User: The target is a bacterial Pleckstrin homology domain-containing protein from an Actinomycetes bacterium, and the binder is an antibody Fv.

Target sequence: MAHVERFGTYVILSLSRTEKIFAFHGNIQVKFSELISVKPVKKVWTMKVLRGFRAPGTGLPFVVGLGTLRLRRGKNFMAVYGRKPGYVFTFSKGSFNQWIITPDNTPEEMAELFDGVFQPIVT

Starting design: VH: QVQLVQSGAEVKKPGASVKVSCKAFGYTSTYYYMHWVRQAPGQGLEWVGWIKFRRDLTNYAQKFQGRVTMTRDTSISTAYMELSRLRSDDTAVYYCARGDPRSGSMQIWGQGTMVTVSS VL: DIQMTQSPSSVSASVGDRVTIACRASESKDIDLNWYQQRPGKAPQLLIYATSNLQSGVPSRFSGSGSGTDFTLTINSLQPEDFATYYCQQGNIEHMTFGGGTKLEIK

Folding the sequences together gives this model.
């Protein structure tokens, strides 16, 4: 299961060896200053959250989704397990527009690490 | 307020192992890194590695890979560093230092443990 | 691995002087730079994190700056308690490196 870390000025998405193989991607590191928002979502397996055309990767709907989702402009990374609540990270630049993840971090850790960038759910 | 208290000085022969402990006192978040940093007499600081206390996840400097093992016991708020196959150039003061993920720095330091390796 | 070159290795100055210590990284990317003070026989103490942020309780006479590969620690109006060795440190989660240290002595 993916793990999110904040270390100094960086945000790191850490993947296990198995996840790297099945996602066709290594760990992802971005500057915290490039992180626009972190949005909690109750249901990750929706067309609204998991948008885009699936690139090579591993996916069983509602069970596991690992890899890249390609969009008309850019791409998103997904690391999603089961039907659990997850998070959408949105970035101002970098290789991925968003991360859509169900990380093994506790809600308490997520709140501690990303205080001040949580975005209310308003559409 | 958090304090780090380390185990006492040790004298070892070449080829032996040493295990240094670092106990945390005071309330704190469980989401931190415990770093180990050593300082040979008259020399500068050298990073040995860190352990993420909650997850038992480790990362070691390449120089120590294969000789160092970092562990922790969350029930007594204690981190450990074990260095094996000791050499005379491992003689140093070994510090534990606590890092908050958000600052990326080593904010709270233990008092240091002198490890002497001599024949 | 990023190597940190710290200069000078020692400096002598008088109380009230302004002192600047330099630290150079071998690579310019992904560097969070921290500064530590170590008094003789004591554990190091954090002064500055992420290049320019003062740690809580650190006097305002300490300041940090830099970008790319070049970083500085400045002490304005040197005080007697500032006798110590100063270390820069790059704080990459995957590996960390200290500079060689700068010993500050009073004339």
């Amino acid at each position: 299961m993916a793990h999110v870390e904040r270390f100094g000025t960086y945000v790191i998405l850490s993947l296990s060896r198995t996840e790297k193989i099945f996602a066709f991607h290594g760990n992802i590191q971005v500057k915290f200053s490039e992180l626009i928002s972190v949005k909690p979502v109750k249901k990750v397996w929706t067309m609204k959250v998991l948008r885009g055309f699936r690139a090579p990767g591993t996916g069983l709907p509602f069970v596991v989704g690992l890899g890249t989702l390609r969009l008309r402009r850019g791409k998103n990374f997904m690391a999603v397990y089961g039907r659990k609540p997850g998070y959408v990270f949105t970035f101002s630049k970098g290789s991925f527009n968003q991360w859509i993840i169900t990380p093994d971090n506790t809600p308490e850790e997520m709140a501690e690490l990303f205080d001040g960038v949580f975005q209310p759910i308003v559409t | 307020q958090v304090q780090l208290v380390q185990s006492g000085a040790e004298v070892k022969k070449p080829g032996a192992s040493v295990k240094v402990s670092c106990k945390a006192f005071g309330y704190t978040s469980t989401y931190y890194y415990m770093h180990w940093v050593r300082q040979a007499p008259g020399q500068g600081l050298e990073w040995v590695g860190w352990i993420k206390f909650r997850r038992d996840l480790t990362n070691y400097a390449q120089k120590f890979q294969g000789r160092v093992t970092m562990t922790r016991d969350t029930s007594i708020s204690t981190a450990y560093m074990e260095l094996s196959r000791l050499r005379s150039d491992d003689t140093a003061v070994y510090y534990c230092a606590r890092g908050d993920p958000r600052s990326g720095s080593m904010q709270i330091w233990g008092q240091g443990t002198m490890v002497t390796v001599s024949s | 691995d990023i190597q940190m070159t710290q200069s000078p290795s020692s400096v002598s100055a008088s109380v009230g002087d302004r002192v600047t210590i330099a630290c150079r990284a071998s690579e310019s990317k992904d560097i969070d730079l921290n500064w530590y003070q170590q008094r003789p026989g004591k554990a190091p103490q954090l002064l500055i994190y992420a290049t320019s942020n003062l740690q809580s309780g650190v006097p305002s006479r300490f300041s940090g700056s830099g970008s790319g590969t070049d970083f500085t620690l400045t002490i304005n109006s040197l005080q007697p308690e500032d006798f110590a060795t100063y270390y820069c440190q790059q704080g990459n989660i995957e590996h960390m490196t200290f500079g060689g240290g700068t010993k500050l002595e009073i004339k």

Where do they meet?

Expert: The site spans target strand residues H3 to F7, Y10 and I12, neighbouring loops, and helix residues E109, E112 and L113. All structures and binding outcomes here are computed predictions, not measurements. Numbering runs sequentially along each chain.

User: What happens with light-chain D to M at position 32 and G to W at position 91?

Expert: The variant ranks lower than its parent, the best design so far. Light-chain D32 hydrogen bonds to target T9 and rests against Y10, while light-chain G91 grazes target F7. Lost bonds or crowding could be responsible, but the variant has no reliable pose.

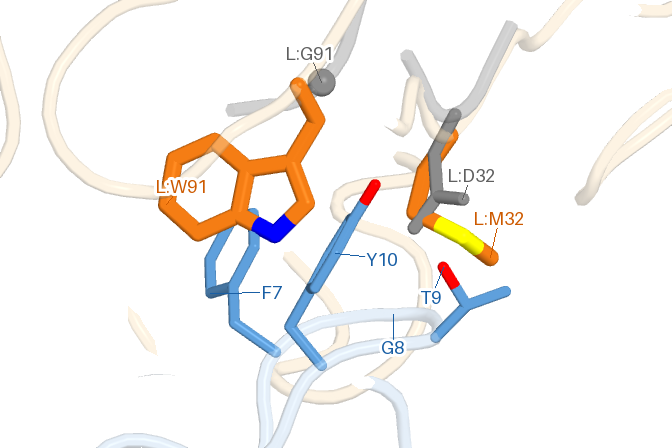
Light-chain D to M at position 32 and G to W at position 91, overlaid on the parent's pose, with old side chains gray, new ones orange and target F7 to Y10 blue. Each close-up shows one of several predicted models, with close polar atoms joined by dashes; only those that persist from model to model count as bonds in the text.

User: And heavy-chain K to N at position 52, with light-chain A to W at position 50?

Expert: That is a predicted loss. Heavy-chain K52 forms salt bridges with target E5 and E109, and light-chain A50 just reaches target T9. The new placement is uncertain, and neither change can be singled out.

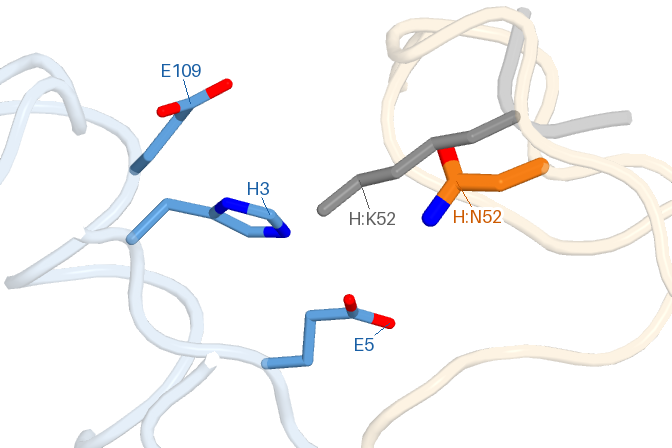
Heavy-chain K to N at position 52, with target H3, E5 and E109.

User: What about heavy-chain Y to L at position 31 and G to Y at position 104, plus light-chain A to S at position 50?

Expert: Predicted affinity falls. Leucine cannot reproduce heavy-chain Y31's hydrogen bond to target T106, and tyrosine may not fit where heavy-chain G104 skims target F7 and G8. Without a dependable pose, both explanations are tentative.

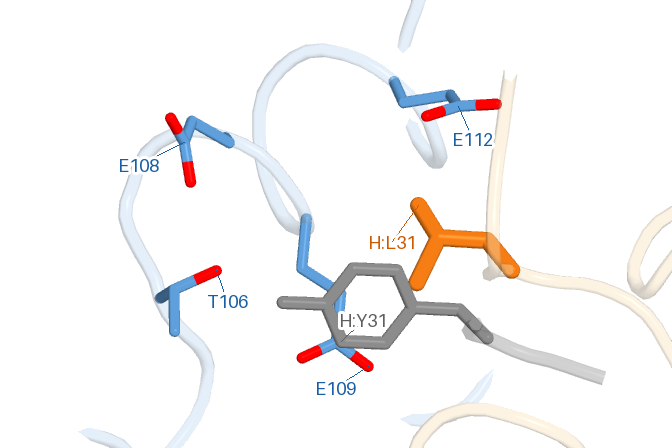
Heavy-chain Y to L at position 31, near target T106, E109 and E112.

User: How does light-chain I to P at position 93 fare?

Expert: It ranks about level, so the parent stays. Proline keeps this CDR-L3 position against target F7 and I12 and adds Y10, while heavy-chain S29 loses its hydrogen bond to target E112.

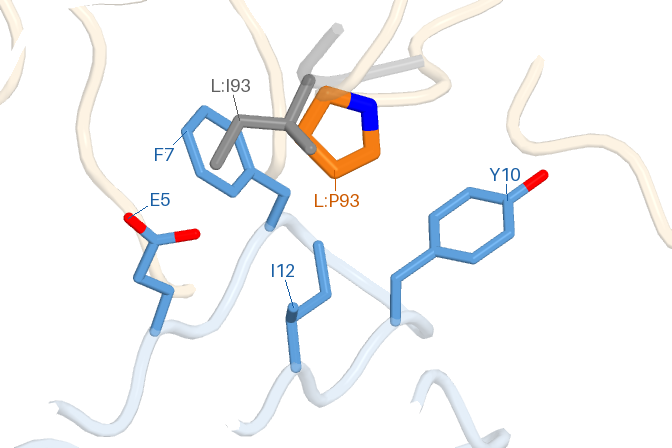
Light-chain I to P at position 93, with target F7, Y10 and I12.

User: And heavy-chain G to Q at position 99?

Expert: This is a predicted gain and becomes the parent. Glycine in CDR-H3 makes no consistent contact, whereas glutamine lies against target F7, probably filling space beside the ring. Heavy-chain P101 also picks up target R6.

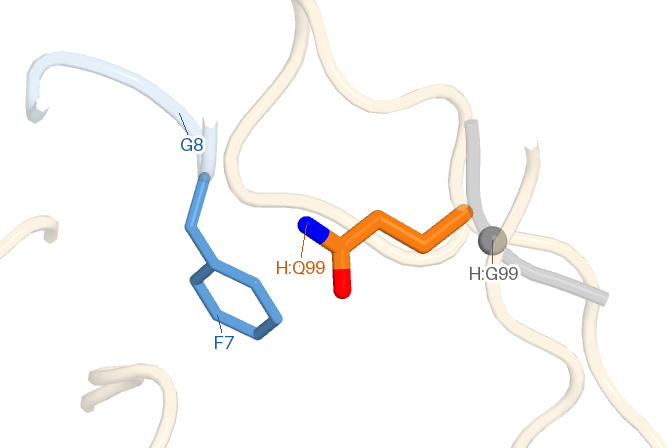
Heavy-chain G to Q at position 99, beside target F7 and G8.

User: What follows from heavy-chain Y to E at position 33 and R to H at position 102?

Expert: A large predicted loss. Heavy-chain Y33 hydrogen bonds to target E5 and contacts F7, while heavy-chain R102 leans on target R6. Glutamate removes a ring and may repel target E5, but the changes come together and yield no trustworthy pose.

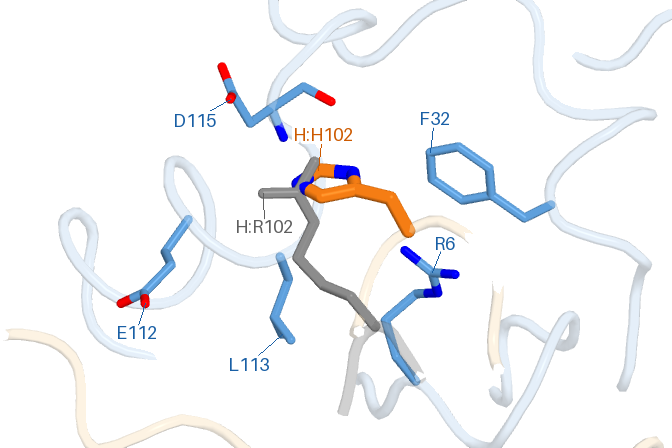
Heavy-chain R to H at position 102, near target R6, L113 and D115.

User: What about heavy-chain R to Y at position 55?

Expert: Predicted affinity rises, and the change is kept. Arginine in CDR-H2 contacts target H3 and pairs with D104. Tyrosine gives up that salt bridge but nestles among target H3, N105, T106 and E109, hydrogen bonding to E109 and the T106 backbone. A ring with a polar tip seems to suit this spot.

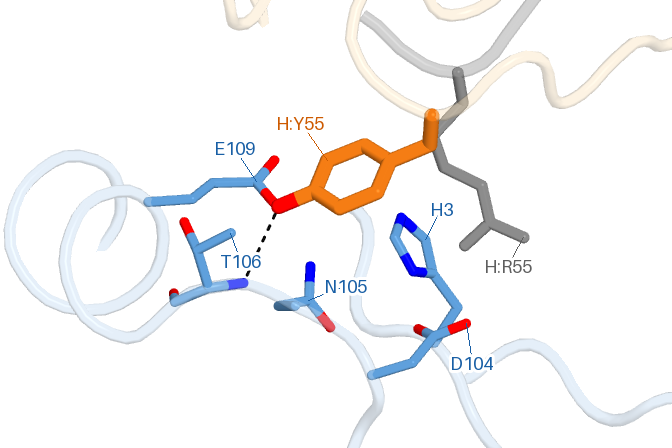
Heavy-chain R to Y at position 55, with target H3, D104, T106 and E109.

User: And heavy-chain L to R at position 57, with light-chain I to P at position 93?

Expert: The pair comes out ahead in the prediction, and both carry forward. Arginine retains leucine's contact with target H3 and adds a salt bridge to E5, while proline again reaches target Y10. Heavy-chain R102 also pairs with target D115. Proline alone makes little difference in an earlier parent, which hints at arginine's contribution without isolating it.

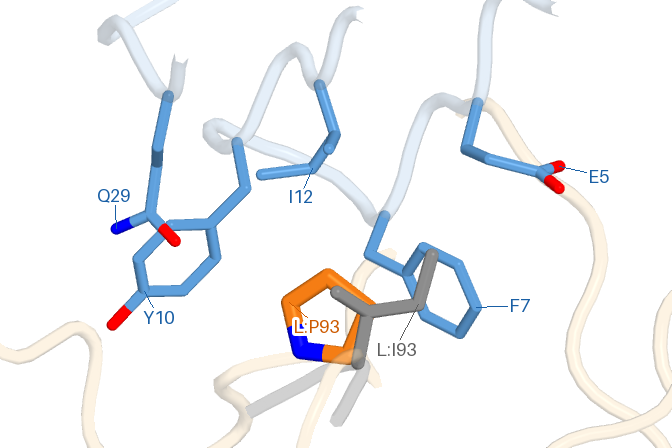
Light-chain I to P at position 93, among target F7, Y10, I12 and Q29.

User: How about heavy-chain P to R at position 101, with light-chain G to N at position 91 and N to T at position 92?

Expert: This variant ranks lower. Arginine preserves proline's backbone bond to target G8 and adds a salt bridge to E109, while both light-chain positions remain marginal. However, heavy-chain Q99 and light-chain M96 come away from target F7, which may outweigh the new charge pairing.

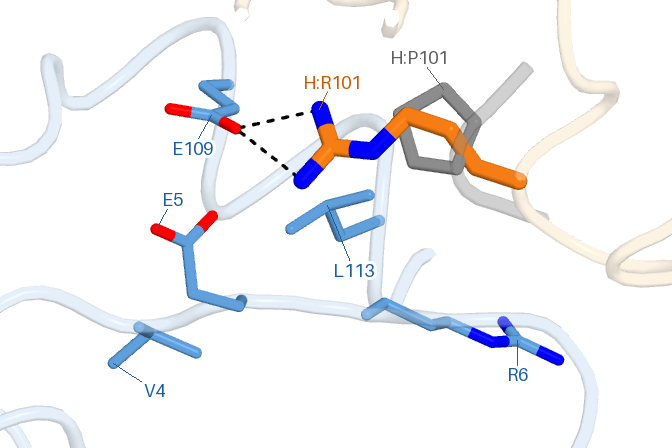
Heavy-chain P to R at position 101, near target R6, E109 and L113.

User: What does heavy-chain K to N at position 52 do alone?

Expert: Predicted affinity holds roughly steady, and the parent stays. Lysine's bonds to target H3, V4, E5 and E109 disappear, leaving asparagine brushing E5. Perhaps in compensation, heavy-chain Y31 trades target T106 for L113 and the R6 backbone.

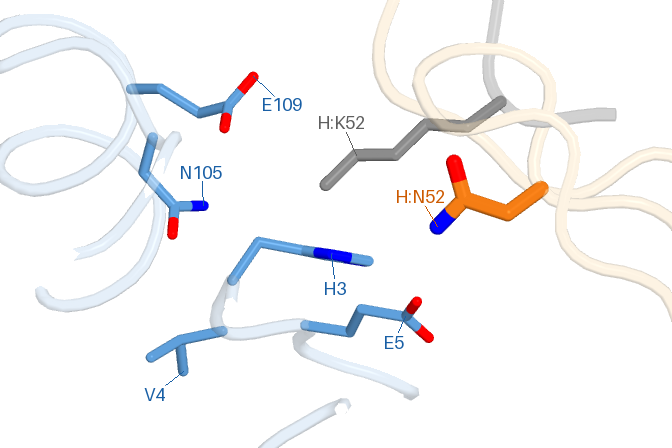
Heavy-chain K to N at position 52, with target H3, V4, E5 and E109.

User: And heavy-chain R to H at position 57 and P to G at position 101, plus light-chain D to L at position 30?

Expert: It comes out behind in the prediction. Histidine loses the salt bridge to target E5, and glycine gives up the bond to target G8 and the packing against R6 and L113, possibly loosening CDR-H3. Leucine adds packing against target Y10, apparently too little to compensate.

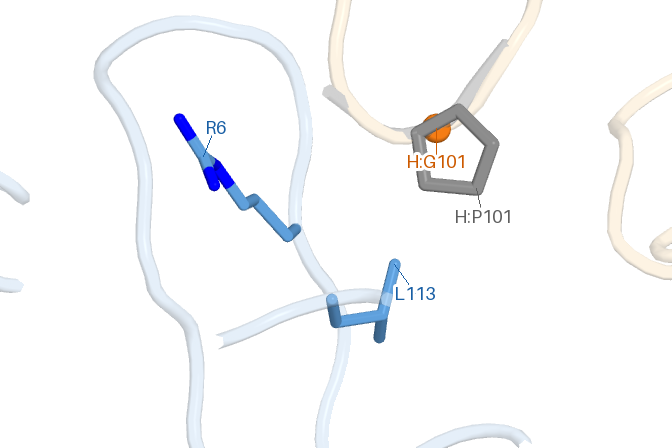
Heavy-chain P to G at position 101, beside target R6 and L113.

User: What about heavy-chain R to K at position 102, with light-chain N to T at position 92?

Expert: The prediction is essentially a tie, leaving the parent in place. Lysine keeps arginine's contact with target R6 and salt bridge to D115. Threonine settles against target Y10, which asparagine only grazes, but light-chain D32 loses its own contact there.

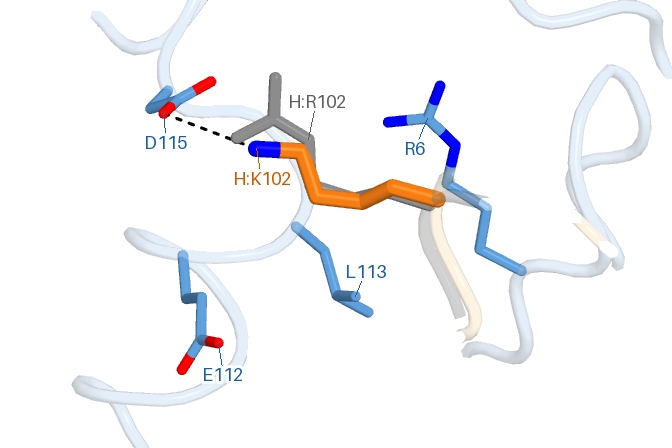
Heavy-chain R to K at position 102, near target R6 and D115.

User: And heavy-chain K to N at position 52 and R to K at position 102, together with light-chain N to T at position 92?

Expert: The combination ranks higher and becomes the parent. Heavy-chain K102 holds target D115 and now also reaches L113 and the E112 backbone, without arginine's close approach to the like charge of target R6. Light-chain T92 meets target Y10, and heavy-chain N52 again sheds lysine's bonds as heavy-chain Y31 engages the target R6 backbone. Changes that rank level apart seem to help together, perhaps by letting the loops settle jointly.

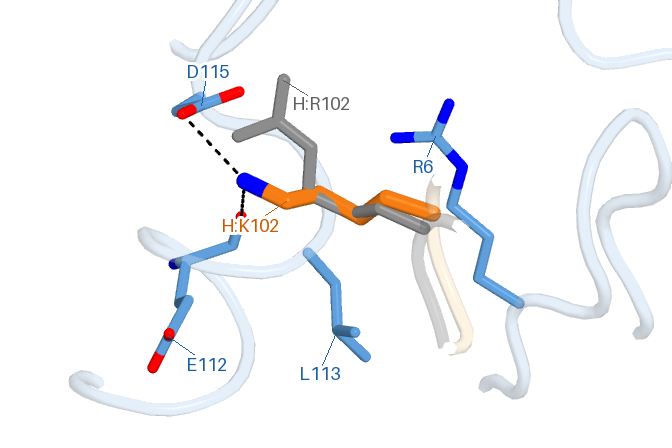
Heavy-chain R to K at position 102, with target R6, E112, L113 and D115.

User: How about heavy-chain R to G at position 54 and R to H at position 57, with light-chain I to R at position 31?

Expert: Predicted affinity falls. The heavy-chain arginines form salt bridges with target E109 and E5, respectively. Histidine still hydrogen bonds to E5, but neither glycine nor the new light-chain arginine finds a stable partner. Removing positive charge from this acidic patch plausibly explains the loss.

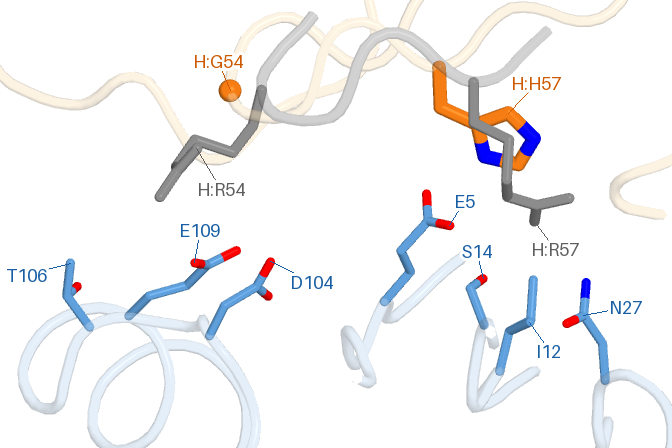
Heavy-chain R to H at position 57 and R to G at position 54, near target E5 and E109.

User: Which design is best overall?

Expert: The one carrying heavy-chain N52, Y55, R57, Q99 and K102 with light-chain T92 and P93. It ranks far higher than the start, and its interface is predicted with confidence.

Its sequence: VH: QVQLVQSGAEVKKPGASVKVSCKAFGYTSTYYYMHWVRQAPGQGLEWVGWINFRYDRTNYAQKFQGRVTMTRDTSISTAYMELSRLRSDDTAVYYCARQDPKSGSMQIWGQGTMVTVSS VL: DIQMTQSPSSVSASVGDRVTIACRASESKDIDLNWYQQRPGKAPQLLIYATSNLQSGVPSRFSGSGSGTDFTLTINSLQPEDFATYYCQQGTPEHMTFGGGTKLEIK

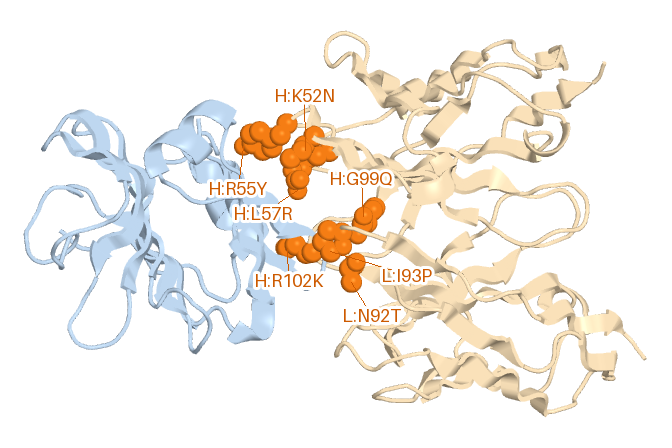
The whole final complex, with the target pale blue, the binder pale orange and side chains that differ from the start as orange spheres.

User: What does this target want from a binder?

Expert: The predictions favor enclosing target F7, here with heavy-chain Y33, H35, W50 and Q99 and light-chain P93 and M96, while compact light-chain residues at 92 and 93 cover target Y10. Around target E5 and E109, they favor heavy-chain tyrosines at 31, 33 and 55 for packing and hydrogen bonds, and arginines at 54 and 57 for charge. Heavy-chain position 52 can do without a charge. In the heavy-chain CDR-H3, P101 bonds to the target G8 backbone and K102 reaches the helix.

Variants that uncover target F7, strip those tyrosines or arginines, or put large rings at light-chain 50 or 91 or heavy-chain 104 rank lower, although each involves several changes. An extra salt bridge does not guarantee a predicted gain, and changes that look neutral separately can be worth combining.